Replacements in an antibody Fv against a WapI family immunity protein

The target is a WapI family immunity protein from Eubacteriales: MKAVCEYNNNSIEIINFTHYAEDDIDGNPYNCTFTVKVVSNGFQGIAECECDYNGWMKFVDNLDKLYNFKINVVTLNDISYGSKVTFNLDNSGHIDISGVLYGEHAEQSLHFSFAADQTCLVNFIDELKIY

The starting Fv, numbered sequentially along each chain: VH: EVKLHQSGAELVNPGASVKISCKAPGYRSTRRIHEWVKQRPGHGLEWIGEINLEKQKANYNEKFKDKATFTADTSSNTAYMQLSSLTSDDSAVYYCAKHPHGYWGQGTTVTVSS VL: DIELTQSPSSMYASLGERVTITCKASQDVGENRNWFQQKPGKSPKTLIYHADVLRDGVPSRFSGSGSGQDYSLIISSLEFEDMGIYYCLQGFHRLKTFGGGTKLELK

In silico complex, binder last:
């Protein structure tokens, strides 16, 4: 699985999302895994990330609300290594995608920020909702 | 409360080795990191290290690198920690936990006879 | 390596009091910060992960606050069942570290 938001040779990509539904019964707060890939002005990073399923569903729902101008900030958090992606929407439909990716044990990092717009986000959201 | 299941208490002679097991409930993926923690009587918690079962990669606290060895059996979803060259300082309760400490085993008491 | 200094090492508090337990790190540990409670003879129990997220089933009187170098566990109104030992943990860097623990006793 692959969800991509690409704008002017910059991109964010979420791949390999897996929800371990058997872990829901055990109350495991780390029952989702995914990979985030960022390309920002020629710099690239790939981070392995984890979250709980409720946090994932809230992220997807909040992105949909952001797309519809109902909120203007959405953040995706990696609860294991602290990677973070923030989507910030202004009143004109311009989006800033910013954050930090960390490698395992913070041995590598990529701070990033790039512009996007509302039109690149719709396919990204639709691809996330297929899960 | 769901817990990881650890092997039973061990009473051992100095210089011996022990192997502690930690089994997750049935259907769990091997992609999870298992962590090991030491607690001496009347003392705090001390991180020994972790093993990523999917990558077969262990990461040890420097203090324990010559004391502990982690292995795993992916077919049974069981992690193991072997403690070697035991001394009285190794007498403690040893816990396993699933990364990042979502839940814990019941603990395994190791007593090294004097 | 990262040092965690947890304070106080022990304290007495009355029912209904606001309790604050602090963990100071020798460098910024980001948001991979956890809090645990341990009752006598029991395994540790996770209260808070990812800096300020309550684990399912943890009462809302518990909260996490602060920064990657100076962070706290707060119990807004102490209840009898909250007696025990509390530990902070950082897991941001290669070597994970527990704080020294805080024994919380009824006054």
């Amino acid at each position: 699985m692959k969800a991509v938001c690409e704008y002017n040779n910059n991109s964010i990509e979420i791949i390999n999302f897996t929800h371990y539904a058997e872990d829901d019964i055990d109350g495991n707060p780390y029952n989702c895994t995914f990979t985030v890939k960022v390309v920002s002005n020629g710099f690239q990073g790939i981070a392995e990330c984890e979250c709980d399923y409720n946090g994932w569903m809230k992220f997807v729902d909040n992105l949909d609300k952001l797309y519809n101008f109902k909120i203007n900030v959405v953040t995706l958090n990696d609860i294991s290594y602290g990677s973070k992606v923030t989507f910030n929407l202004d009143n004109s439909g311009h989006i800033d995608i910013s954050g930090v990716l960390y490698g395992e044990h913070a041995e590598q990092s990529l701070h990033f920020s790039f512009a996007a717009d509302q039109t690149c986000l719709v396919n990204f959201i639709d691809e996330l909702k297929i899960y | 409360e769901v817990k990881l299941h650890q092997s039973g208490a061990e009473l051992v002679n100095p210089g011996a080795s022990v192997k502690i097991s930690c089994k997750a409930p049935g259907y769990r993926s091997t992609r999870r990191i298992h962590e090991w923690v030491k607690q001496r009587p009347g003392h705090g918690l001390e991180w020994i290290g972790e093993i990523n079962l999917e990558k077969q990669k262990a990461n040890y606290n420097e203090k324990f690198k010559d004391k502990a060895t982690f292995t795993a059996d992916t077919s049974s979803n069981t992690a193991y920690m072997q403690l070697s060259s035991l001394t009285s300082d190794d007498s403690a309760v040893y816990y396993c936990a699933k990364h990042p400490h979502g839940y814990w085993g019941q603990g395994t008491t190791v007593t090294v006879s004097s | 390596d990262i040092e965690l200094t947890q304070s106080p090492s022990s304290m007495y508090a009355s029912l209904g009091e606001r309790v604050t337990i602090t963990c100071k790190a020798s460098q910024d540990v980001g948001e991979n910060r956890n809090w645990f409670q341990q009752k006598p003879g029991k395994s540790p129990k996770t209260l808070i992960y990812h800096a300020d997220v309550l684990r399912d089933g943890v009462p809302s009187r518990f909260s996490g606050s602060g920064s990657g170098q100076d962070y706290s566990l707060i119990i807004s109104s102490l209840e009898f069942e909250d007696m025990g030992i509390y530990y902070c943990l950082q897991g941001f860097h290669r070597l994970k570290t527990f704080g020294g623990g805080t024994k919380l006793e009824l006054k």

All structures and outcomes here are computed predictions, not laboratory measurements.

Problem 1. Heavy R32 forms a salt bridge with target D23 and a hydrogen bond to the target Y30 backbone, while light G91 has no lasting contact. What follows from heavy R32L with light G91H?

Solution. The modelled interface improves, and both replacements are kept. Heavy L32 makes no lasting contact, but light H91 rests against target S80 and hydrogen-bonds to its backbone. That new anchor may outweigh the lost salt bridge.

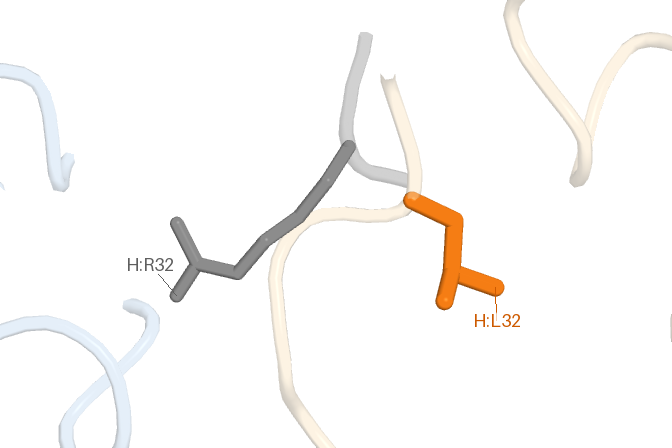
Heavy R32L, with no target residue near enough to draw; close-ups show old side chains gray, new ones orange and target residues blue. Each close-up shows one of several predicted models, with close polar atoms joined by dashes; the text goes by what most predictions agree on, which may be fewer bonds.

Problem 2. Heavy P100 lies against target Y30, and light V53 has no regular partner. How do heavy P100E and light V53L fare?

Solution. The pair is expected to help and is carried forward. Heavy E100 only grazes target Y30 and S80, and light L53 makes no lasting contact, though light D56 now meets target G27. The contacts do not explain the gain.

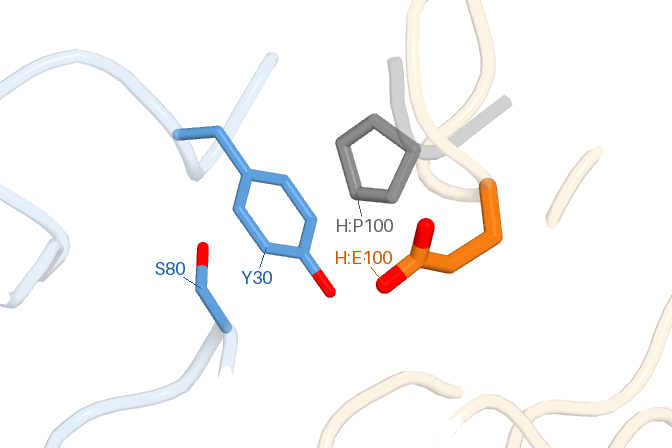
Heavy P100E beside target Y30 and S80.

Problem 3. Light N32 hydrogen-bonds to the target G82 backbone, light D56 touches target G27, light F92 leans on target Y102 and A106, and heavy H101 has no partner. What about light N32V, D56K and F92T with heavy H101W?

Solution. This design is predicted to bind worse and is dropped. Light V32 touches target S80 and Y81 without hydrogen bonding, light T92 makes only faint contacts, and light E31 loses its salt bridge to target K84. Losing both polar links and an aromatic ring probably contributes.

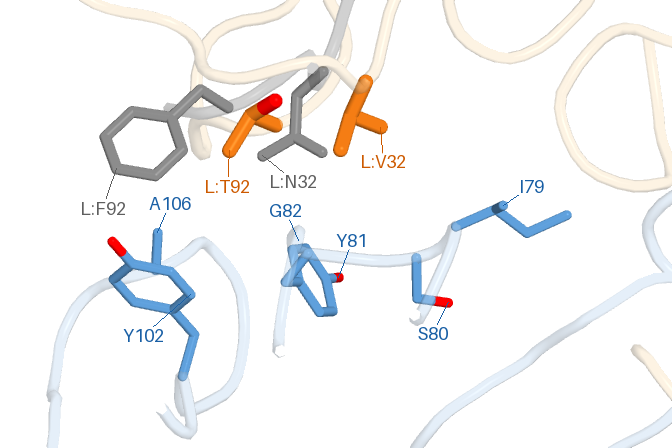
Light N32V and F92T among target S80, Y81, G82, Y102 and A106.

Problem 4. Heavy R31 pairs with target E50, and light Y49 covers target P29 and I79. Light R55 bonds to the target D26 backbone and, like light D56, touches target G27. What do heavy R31I and light Y49V, R55D and D56N do?

Solution. The modelled interface deteriorates sharply, so none is kept. The pose shifts, heavy I31 lacks the salt bridge, and light V49 holds only target I79. Light D55 and N56 meet target Y30 instead. Removing arginines beside acidic target residues is a plausible cost.

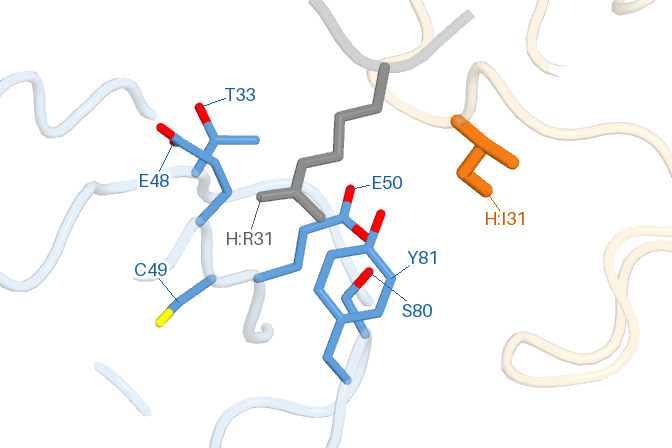
Heavy R31I near target T33, E48 and E50.

Problem 5. Heavy R31 again faces target E50, light R55 target D26 and G27, and light F92 target Y102 and A106. What happens with heavy R31L and light R55L and F92Q?

Solution. They are expected to hurt badly and are discarded. The complex cannot be placed reliably, so there are no new contacts to read. The same arginines went in round 4, suggesting that at least one matters.

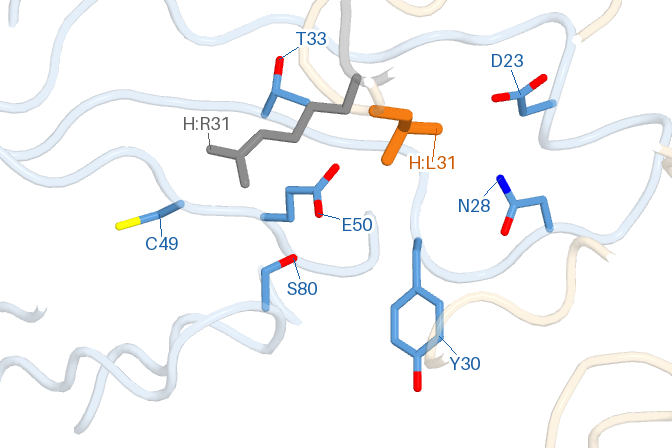
Heavy R31L near target Y30, T33 and E50.

Problem 6. Heavy R28 brushes target Y20 and E22, heavy T30 hydrogen-bonds to target Y20, heavy H101 has no partner, and light N32 bonds to the target G82 backbone. How do heavy R28P, T30D and H101F with light N32K compare?

Solution. Predicted binding is worse, and the best design so far stands. The pose moves, the hydrogen bonds to target Y20 and G82 vanish, and light E31 releases target K84. Light K32 reaches target S80 and Y81, apparently without compensating.

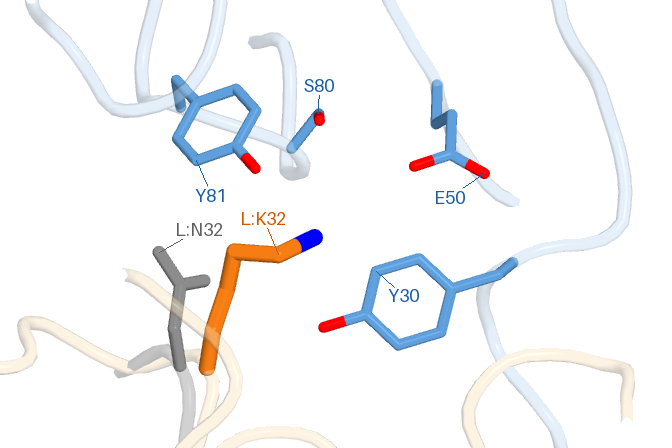
Light N32K near target S80 and Y81.

Problem 7. Heavy L32 has no partner, heavy E100 grazes target Y30 and S80, and light H93 grazes target H105. What comes of the reversions heavy L32R and E100P, plus light H93K?

Solution. The modelled interface improves, giving a new best design so far. Heavy P100 sits against target Y30 again, heavy R32 has no lasting contact, and light K93 skims target H105 and A106. Proline may suit the aromatic ring better than glutamate, and the earlier gains may have come from the light replacements.

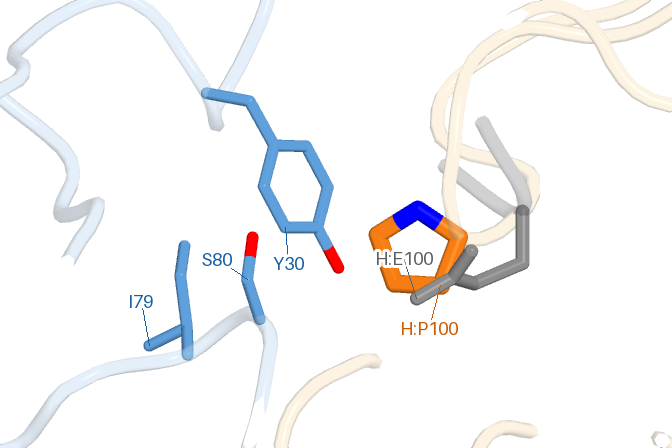
Heavy E100P beside target Y30, I79 and S80.

Problem 8. Heavy R28 pairs with target E22, and heavy G102 brushes target Y30. Light Y49 covers target P29 and I79 and hydrogen-bonds to target D52. What do heavy R28P and G102D with light Y49H bring?

Solution. The design is predicted to bind far worse and is set aside. The salt bridge goes, and light H49 retains only target I79. Heavy D102 bonds to target Y30, but the pose shifts and light N32, R55 and H91 lose their target backbone bonds, probably the greater cost.

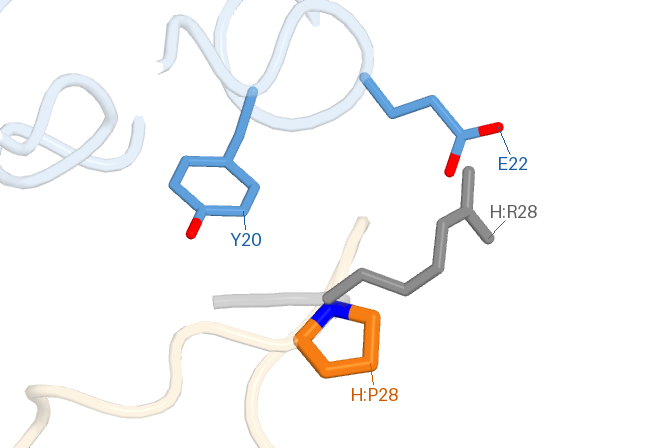
Heavy R28P near target Y20 and E22.

Problem 9. Heavy I33 skims target Y81, and heavy E50 hydrogen-bonds to target H105. What is the effect of heavy I33F and E50H?

Solution. The modelled interface is about as good as before, and the pair is not adopted. Heavy F33 leans on target H105, while heavy H50 only brushes it. Ring contact may simply offset the lost hydrogen bond.

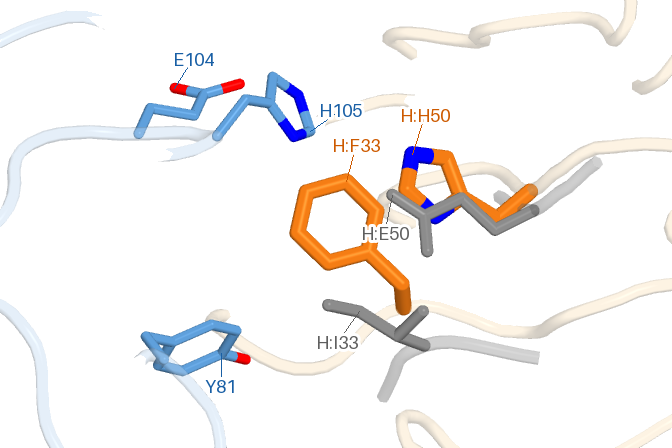
Heavy I33F and E50H with target Y81, E104 and H105.

Problem 10. Heavy Y27 has no lasting contact, while light Y49 meets target P29, I79 and D52. How do heavy Y27R and light Y49F turn out?

Solution. They are expected to hurt greatly and are dropped. Heavy R27 hardly reaches target D23. Light F49, unable to bond to target D52, moves to target Y30, and light N32 and R55 lose their backbone bonds. The tyrosine hydroxyl may help position this region, though the heavy replacement could share the blame.

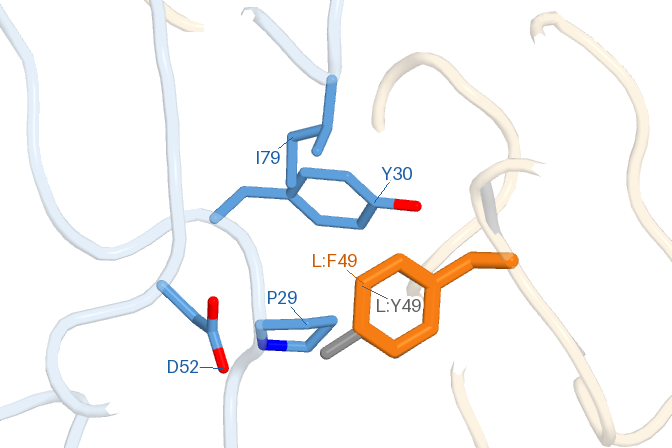
Light Y49F among target P29, Y30, D52 and I79.

Problem 11. Light N34 grazes target Y30, and light F92 rests on target Y102 and A106. What follows from light N34D and F92L?

Solution. Predicted binding is much worse, so neither stays. Light D34 still only grazes target Y30, light L92 leaves target Y102, and light N32, Y49 and H91 lose hydrogen bonds. A poorly paired charge and a missing ring could both contribute.

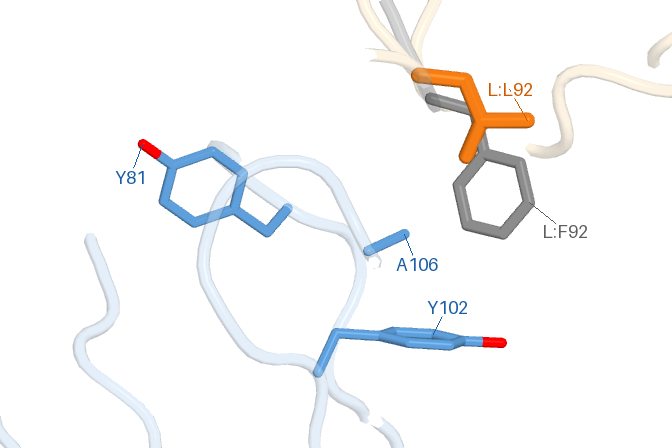
Light F92L near target Y81, Y102 and A106.

Problem 12. Light R94 touches target H105 and pairs with target E107, while light F92 meets target Y102 and A106. What about light F92L with R94F?

Solution. The modelled interface deteriorates, and the pair is discarded. Light L92 keeps only target A106. Light F94 touches target H105 without the salt bridge, and heavy K55 releases target E104. This acidic loop seems to prefer polar partners.

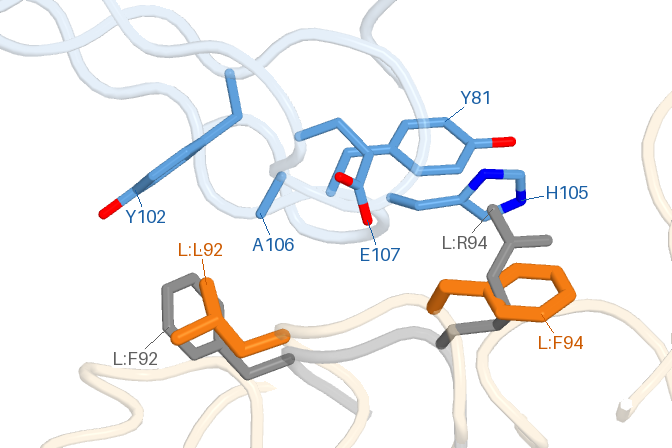
Light F92L and R94F by target Y102, H105, A106 and E107.

Problem 13. Heavy Y103 rests on target N28, and light H50 on target N77 and I79. How do heavy Y103H and light H50P fare?

Solution. The design is predicted to bind far worse and is not kept. In a shifted pose, heavy H103 moves to target P29, light P50 retains only target I79, and light Y49 and R55 lose hydrogen bonds. Proline may distort its loop as well as shortening the side chain's reach.

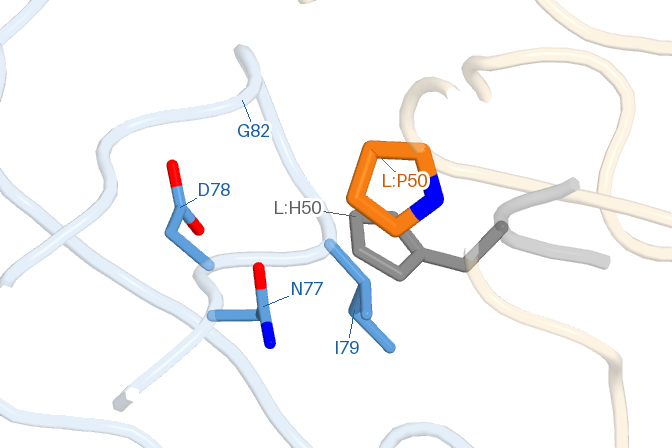
Light H50P beside target N77 and I79.

Problem 14. Heavy I33 skims target Y81, heavy E50 bonds to target H105, light G30 has no partner, and light R94 meets target H105 and E107. What happens when heavy I33F and E50H join light G30D and R94Q?

Solution. The set is expected to help and is adopted. Light D30 forms a salt bridge with target K84, and light Q94 bonds to the backbone of target Y81 and H105. Heavy F33 contacts target Y81, E104 and H105, and heavy H50 bonds to that histidine. Since the heavy pair was neutral alone, the gain probably needs one or both light replacements.

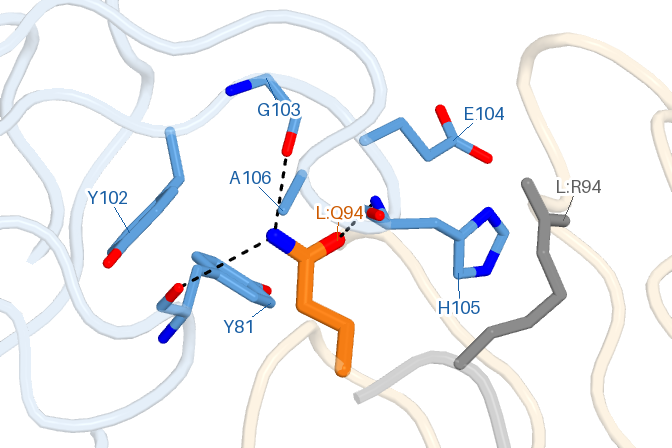
Light R94Q among target Y81, E104 and H105.

Problem 15. Light D56 touches target G27, and light F92 now only brushes target Y102. What do light D56N and F92Y do?

Solution. Predicted binding is essentially unchanged, and the best design so far stands. Light N56 loses its contact, light Y92 still brushes target Y102, and light Y49 regains a bond to target D52 lost in round 14. These conservative replacements appear tolerated.

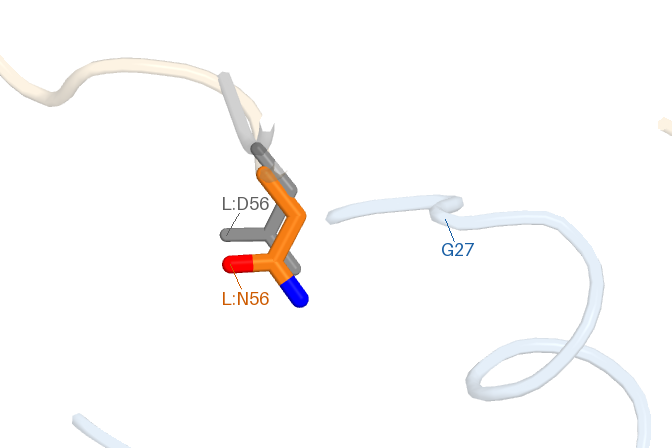
Light D56N near target G27.

Problem 16. Heavy R32 bonds to the target E48 backbone and touches target Y81. Heavy F33 and light Q94 both engage target Y81 and H105. What results from heavy R32L and F33I with light Q94F?

Solution. The modelled interface deteriorates, so they are dropped. Heavy L32 disengages, heavy I33 keeps only target Y81, and light F94 touches target H105 but cannot hydrogen-bond through its side chain. The looser hold on these target rings likely explains the decline.

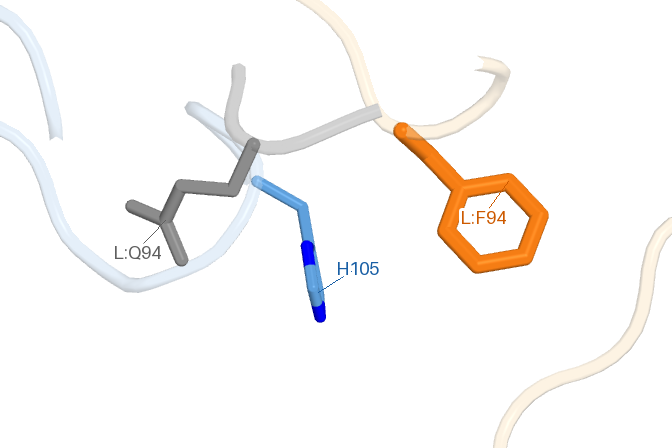
Light Q94F beside target H105.

The best design overall comes from round 14, with a confidently modelled interface and far better predicted binding than the start. It carries heavy I33F and E50H and light G30D, V53L, G91H, H93K and R94Q: VH: EVKLHQSGAELVNPGASVKISCKAPGYRSTRRFHEWVKQRPGHGLEWIGHINLEKQKANYNEKFKDKATFTADTSSNTAYMQLSSLTSDDSAVYYCAKHPHGYWGQGTTVTVSS VL: DIELTQSPSSMYASLGERVTITCKASQDVDENRNWFQQKPGKSPKTLIYHADLLRDGVPSRFSGSGSGQDYSLIISSLEFEDMGIYYCLQHFKQLKTFGGGTKLELK

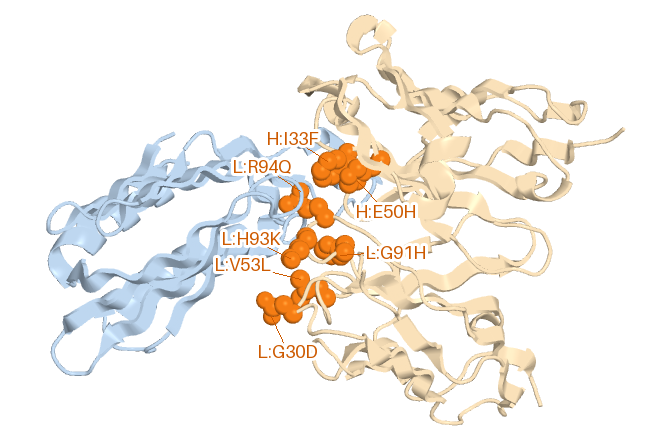
The final complex, target pale blue and binder pale orange, with side chains that differ from the start as orange spheres.

Because replacements came in groups, individual preferences remain inferences. The predictions favor hydrogen bonding to the target backbone at S80, Y81 and H105, through light H91 and Q94, with the rings of heavy F33 and H50 against target H105. They favor acids at light 30 and 31 for target K84, and heavy K55 for target E104. Around target G27 to Y30 and I79, they favor keeping light Y49, H50 and R55 and heavy P100 and Y103.

They argue against replacing light Y49, even with phenylalanine, removing heavy R31 and light R55 together, putting proline at heavy 28 or light 50, placing a nonaromatic residue at light 92, and putting phenylalanine at light 94.